Biochemist: What is the target?

Structural biologist: A YopX domain-containing protein from Paenibacillus, possibly just one domain of it. The site is a stretch of beta strands and neighbouring loops, with aromatic and acidic side chains.

Biochemist: Here is the target sequence: MRGYRFRGKRLDNGEWVFGFGAFIWEDDGVKRAEIYSTCGVYDVDPETVGQYTGKKDEEKNEIFDGDKLYAPGNLDADLQYVGTVEWDDNDNRWEVASFHGRFEYIPDGCVVHGNRWDNPDLLGSEKV

And the starting design, a 77-residue minibinder: RRRKARAQLLGPGGTLTAELELVPPPDPDEPDEDDERYVVRIRDASGRLLRSEEIPVTPRRLRRFRELVRAEARRFQ

Structural biologist: All the structures and outcomes we discuss are computed, not measured, so real binding may differ.

Biochemist: With that design as the baseline, how do R6H and A7Q affect binding?

Structural biologist: Negatively, the prediction says. Both sit in the binder's first strand. Neither the baseline nor this mutant docks reliably, so contacts offer no explanation.

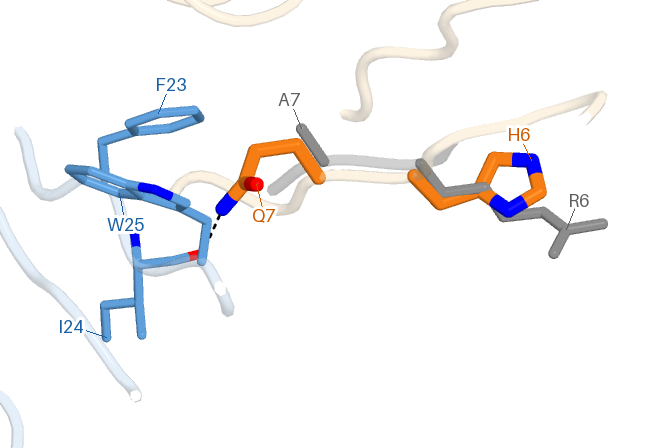
R6H and A7Q near target F23, I24 and W25, with old side chains gray, new ones orange and target residues blue. These views use one predicted model apiece and draw its polar contacts as dashes; the text goes by what most predictions agree on, which may be fewer bonds.

Biochemist: Do R6F, P12F and L62W improve complementarity?

Structural biologist: No, predicted binding worsens. They put aromatics in the binder's first strand, a loop and its helix, yet its placement stays uncertain.

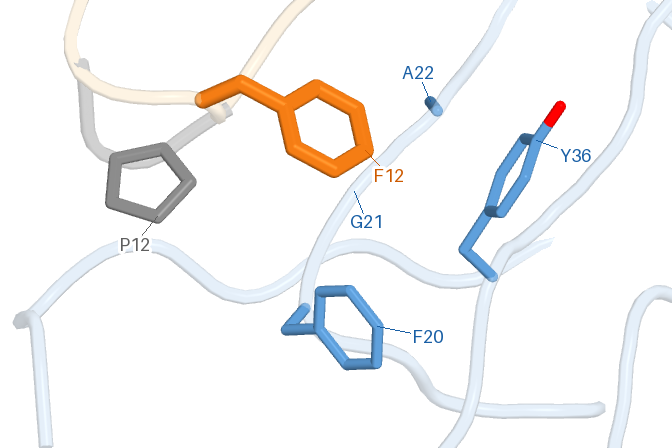
P12F with target F20, G21, A22 and Y36.

Biochemist: Do R2V and Q8K impair binding?

Structural biologist: No, predicted binding stays about level. The mutant does take up a defined position: binder V2, in a loop, rests on target D27, while K8, in the first strand, touches target F6 and forms a backbone hydrogen bond with target A22. That brings no clear gain, so the baseline stays.

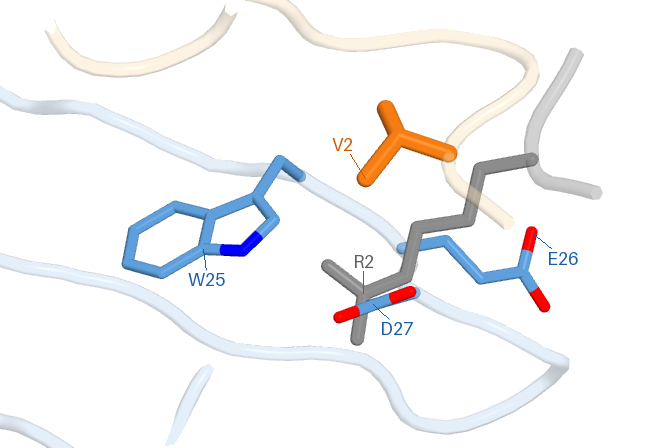
R2V with target W25, E26 and D27.

Biochemist: What happens if we go with L10F, V69A and R70Y?

Structural biologist: Binding is expected to weaken. The binder's first strand gains a ring, and its helix has one side chain trimmed and another made aromatic, but no dependable interface emerges.

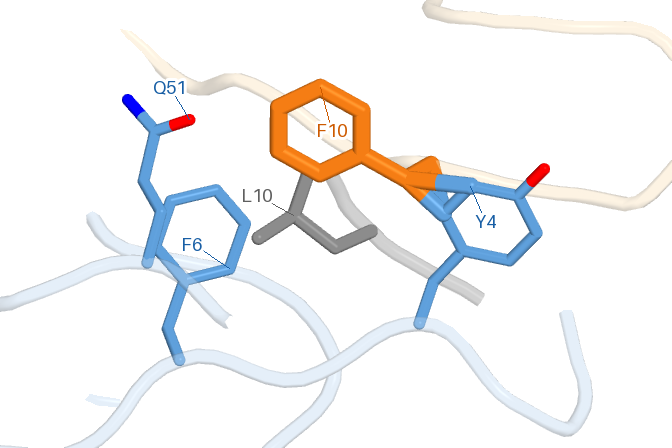
L10F with target Y4, F6 and Q51.

Biochemist: Is P12F with V69Y better, worse or a tie?

Structural biologist: Worse, as modelled. These rings in the binder's loop and helix leave the docking unresolved, so I can't blame either one.

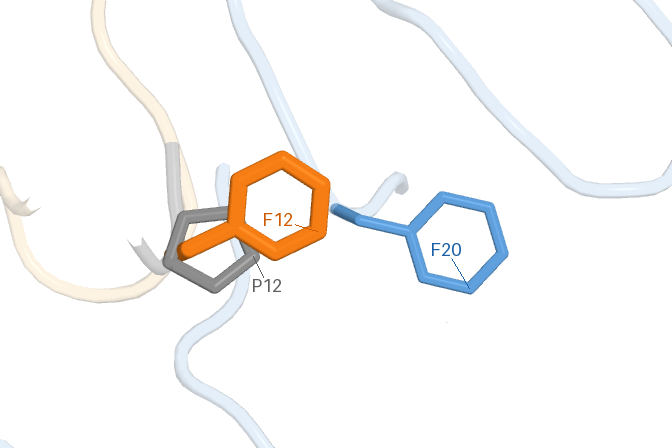
P12F beside target F20.

Biochemist: How would you describe the impact of L9N, R61L and R70N?

Structural biologist: Negative, most likely. The binder's first strand loses a hydrophobic side chain and its helix loses two positive charges, again with no trustworthy pose to interpret.

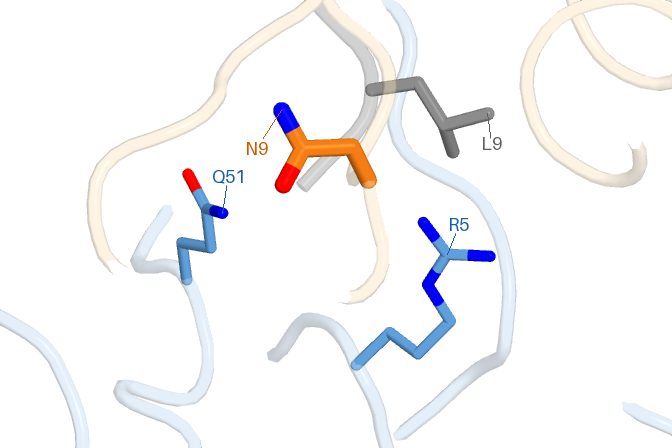
L9N with target R5 and Q51.

Biochemist: Do K4D, R6E and R70M make a better fit?

Structural biologist: No, computed binding worsens. Two basic residues in the binder's first strand turn acidic, and the helix gains a methionine. Repulsion from the target's acidic residues is conceivable, but there is no settled pose to show it.

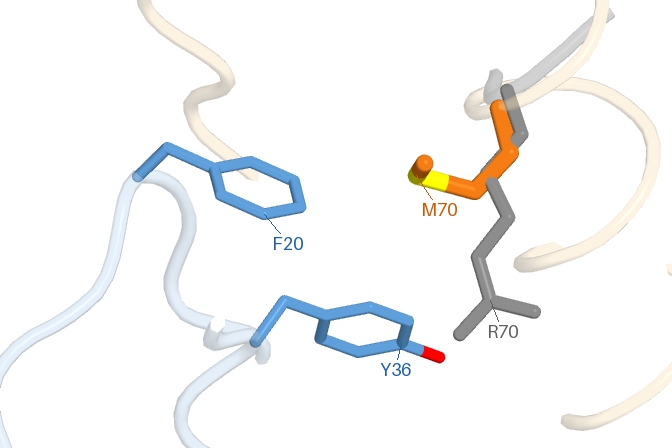
R70M with target F20 and Y36.

Biochemist: Do G11T, R66K and R70F hurt binding?

Structural biologist: No, they greatly improve predicted binding, and the binder now docks in a defined way. In its helix, F70 packs against target F23 and Y36. K66 lies on target F23, forms a salt bridge with target E34 and hydrogen-bonds to target Y36. T11, in the first strand, only grazes target F6 and F20.

Phenylalanine plausibly suits that aromatic patch, while lysine offers both a hydrocarbon stem and a charged tip. The substitutions arrive together, so they share the credit. This mutant becomes the baseline.

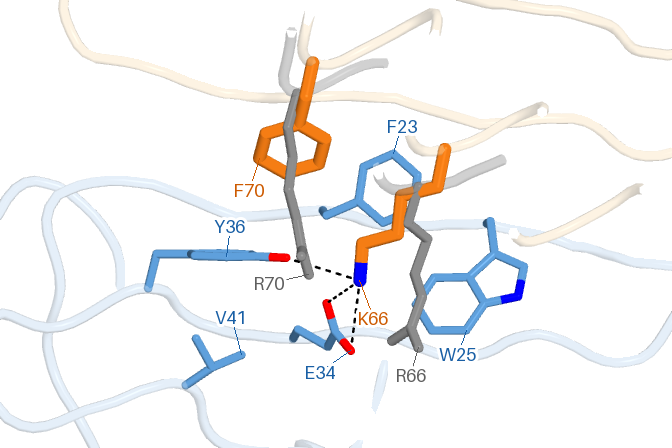
R66K and R70F with target F23, W25, E34, Y36 and V41.

Biochemist: What happens with L62K, K66W and F70L?

Structural biologist: Predicted binding gets much weaker, and the binder sits differently. In its helix, residue 62 moves from target D27 to Y36, and residue 70 leaves target F23 and Y36 for Y4. W66 lies against target F6, F20, G21 and F23, but cannot keep lysine's salt bridge. The new packing apparently fails to replace the old arrangement.

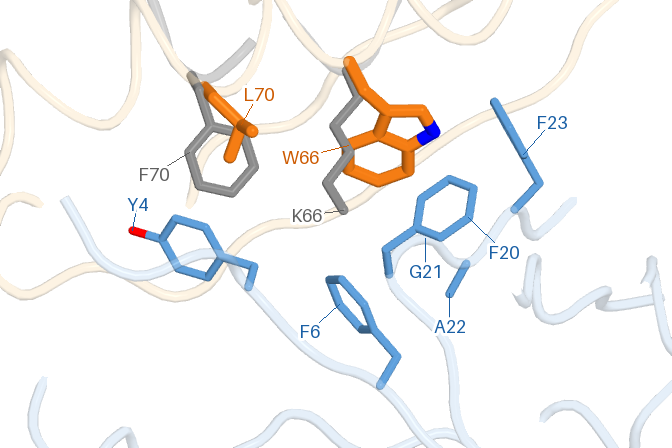
K66W and F70L with target Y4, F6, F20, G21, A22 and F23.

Biochemist: How would you tag R2V with F70L: better, worse or tie?

Structural biologist: Worse, by prediction. Binder R2 has salt bridges to target D27 and D28, whereas valine merely packs against D27. Binder L70 loses target F23 and hardly reaches Y36. The pose shifts: binder R1 gains backbone hydrogen bonds to target D27 and D28, but the first strand loses its backbone bond to target E26 and its packing on W25 and D27. Losing either the charge or the ring could be responsible.

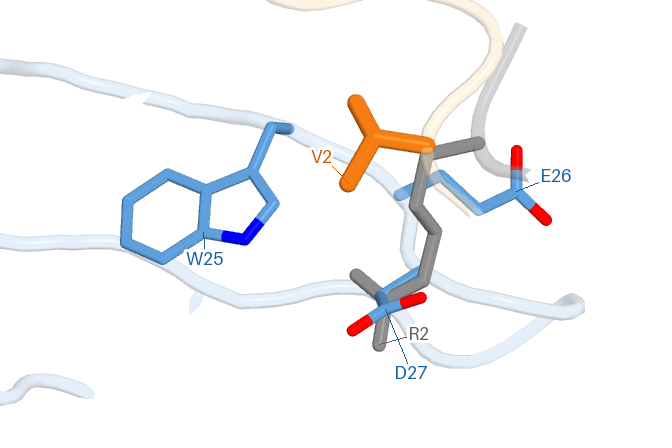
R2V with target W25, E26 and D27.

Biochemist: What is the impact of A5K, R6E and A7M?

Structural biologist: Strongly negative, most likely, with no reliable pose left. In the baseline, binder A5 packs against target D27, R6 pairs its backbone with target E26, and A7 fits against target F23 and W25. Longer side chains may crowd this close strand pairing, and glutamate may be repelled by target E26.

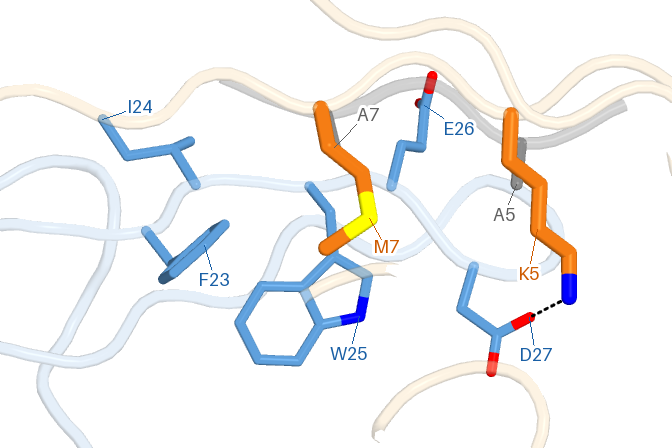
A7M and A5K with target F23, I24, W25, E26 and D27.

Biochemist: Do R3E, Q8E and V69A improve complementarity?

Structural biologist: No, predicted binding worsens sharply and the docking becomes uncertain. Beforehand, binder R3 skims target D28, Q8 forms a backbone hydrogen bond with target I24, and V69 packs against target F23. Extra negative charge near an acidic site could hurt, as could thinner cover over that ring.

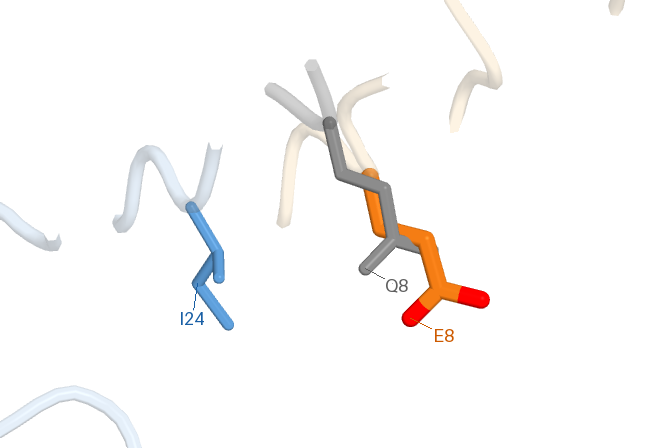
Q8E beside target I24.

Biochemist: Do Q8K and L62I impair binding?

Structural biologist: No, they improve it in the prediction. Binder K8 keeps the backbone hydrogen bond to target I24. In the helix, L62 touches target D27, while I62 also reaches target W25, although binder K66 loses its hydrogen bond to target Y36. Isoleucine's branching may fit the tryptophan better, and lysine's charge may suit the acidic site, but neither is isolated. This is the new baseline.

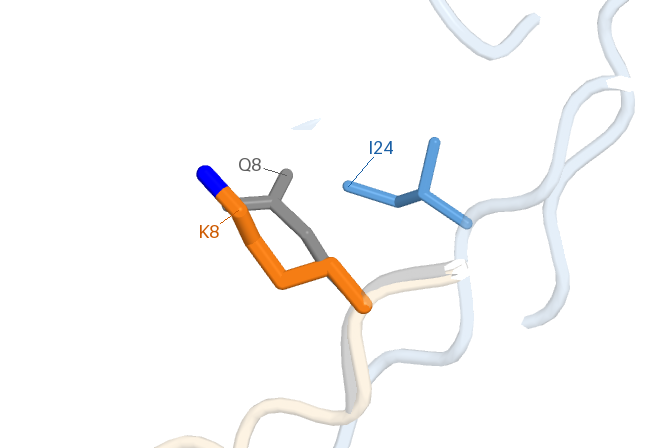
Q8K beside target I24.

Biochemist: What happens to binding with Y38D and I42V?

Structural biologist: It is expected to get much weaker. Both lie in the binder's third strand and make no lasting target contact before or after, yet binder R61 loses its salt bridge to target D27. That suggests an indirect effect, perhaps through the support the sheet gives the helix.

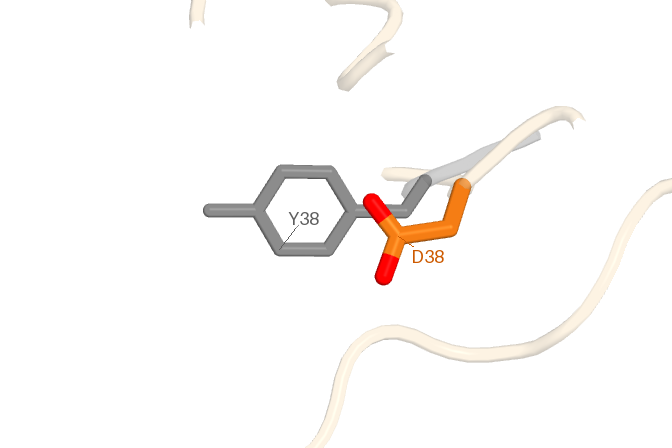
Y38D, with no target residue close enough to draw.

Biochemist: Better, worse or tie for K4I, D35G and E36Y?

Structural biologist: Far worse, as computed. Binder K4 brushes target E26, D27 and D28. I4 gains a backbone hydrogen bond with target D28, and binder R6 gains a salt bridge to target E26. Binder loop positions 35 and 36 still have no steady contact. The contacts don't explain the drop, though lost charge near those acids or an altered loop might.

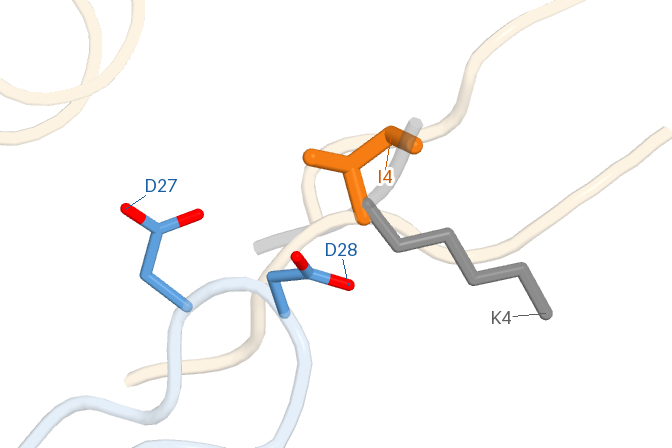
K4I with target D27 and D28.

Biochemist: What impact do K4I and Y38D have together?

Structural biologist: A strongly negative one, most likely. Binder I4 only brushes the same acidic residues as lysine, and D38 has no steady target contact. The salt bridge from binder R61 to target D27 disappears again. Both mutants carrying Y38D lose it, which casts suspicion on that substitution without isolating it.

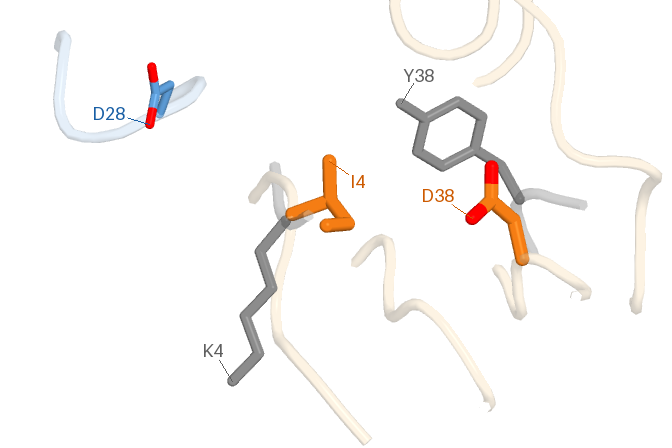
K4I and Y38D with target D28.

Biochemist: Do A5L and P12W improve the fit?

Structural biologist: No, predicted binding is much worse. Binder residue 5 gives up packing on target D27 and just skims E26. In the loop, binder P12 rests on target M1 and Y4, but tryptophan keeps only Y4. Binder K66 gains contact with target W25, while I62 loses target D27. The extra bulk may disturb the seating at either end of the strand.

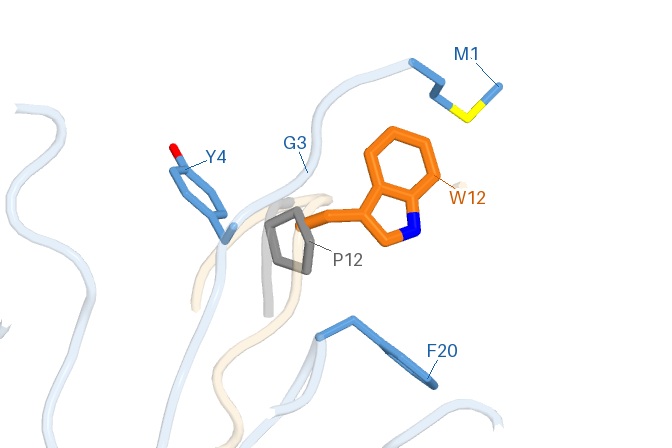
P12W with target M1, G3, Y4 and F20.

Biochemist: Do R3Y and A5K impair binding?

Structural biologist: Yes, severely, according to the prediction, and no reliable pose remains. Binder R3's light touch on target D28 and A5's packing against target D27 go with it. Lysine might seem a natural partner for aspartate, but every mutant enlarging position 5 fares badly. Space may matter more than charge there, though each carries other substitutions.

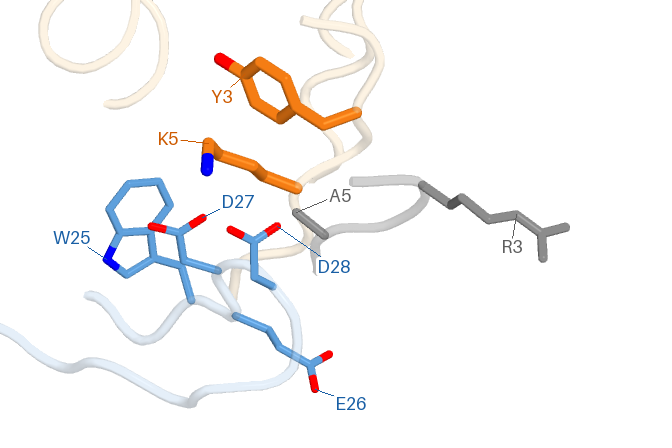
A5K and R3Y with target W25, E26, D27 and D28.

Biochemist: And if we go with R1K and L9F?

Structural biologist: Predicted binding gets much weaker. Binder residue 1 only grazes target D28 either way. Binder L9 packs against target F23, whereas phenylalanine also reaches target A22 and Y36, and binder K66 gains target W25. These added contacts don't account for the loss, though the ring may crowd the patch the helix uses.

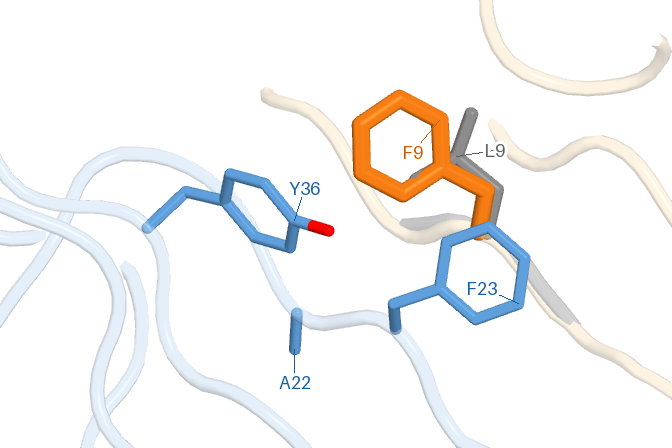
L9F with target A22, F23 and Y36.

Biochemist: Which design comes out best overall?

Structural biologist: The baseline carrying Q8K, G11T, L62I, R66K and R70F. It has a confidently modelled interface and is predicted to bind far better than the starting design.

Its sequence is: RRRKARAKLLTPGGTLTAELELVPPPDPDEPDEDDERYVVRIRDASGRLLRSEEIPVTPRRIRRFKELVFAEARRFQ

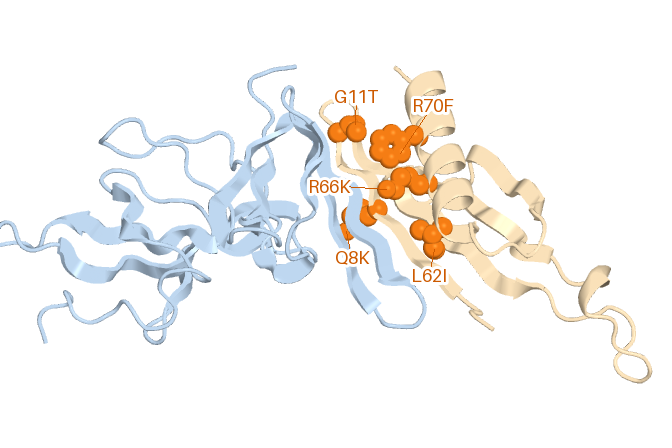
The final complex, with the target pale blue, the binder pale orange and side chains that differ from the start as orange spheres.

Biochemist: So what does this target want from a binder?

Structural biologist: The predictions favor a strand paired with the target's own, through backbone hydrogen bonds from binder R6, K8 and L10 to target E26, I24 and A22. They favor small side chains at binder positions 5 and 7, leucines at 9 and 10, and proline at 12 against target M1 and Y4.

Target F23 is the hydrophobic hub, covered by binder A7, L9, K66, V69 and F70. The favored helix has phenylalanine at 70, also reaching target Y36, and a branched aliphatic residue at 62 against target W25. Around that core, positive charges meet acids: binder R2 and R61 pair with target D27, and K66 with target E34.

The predictions disfavor mutants that add bulk at binder positions 5, 7, 9 or 12, put acids in or near the first strand, shrink 69 or 70, or replace Y38 away from the interface. All these substitutions come in combinations, so each individual preference remains an inference.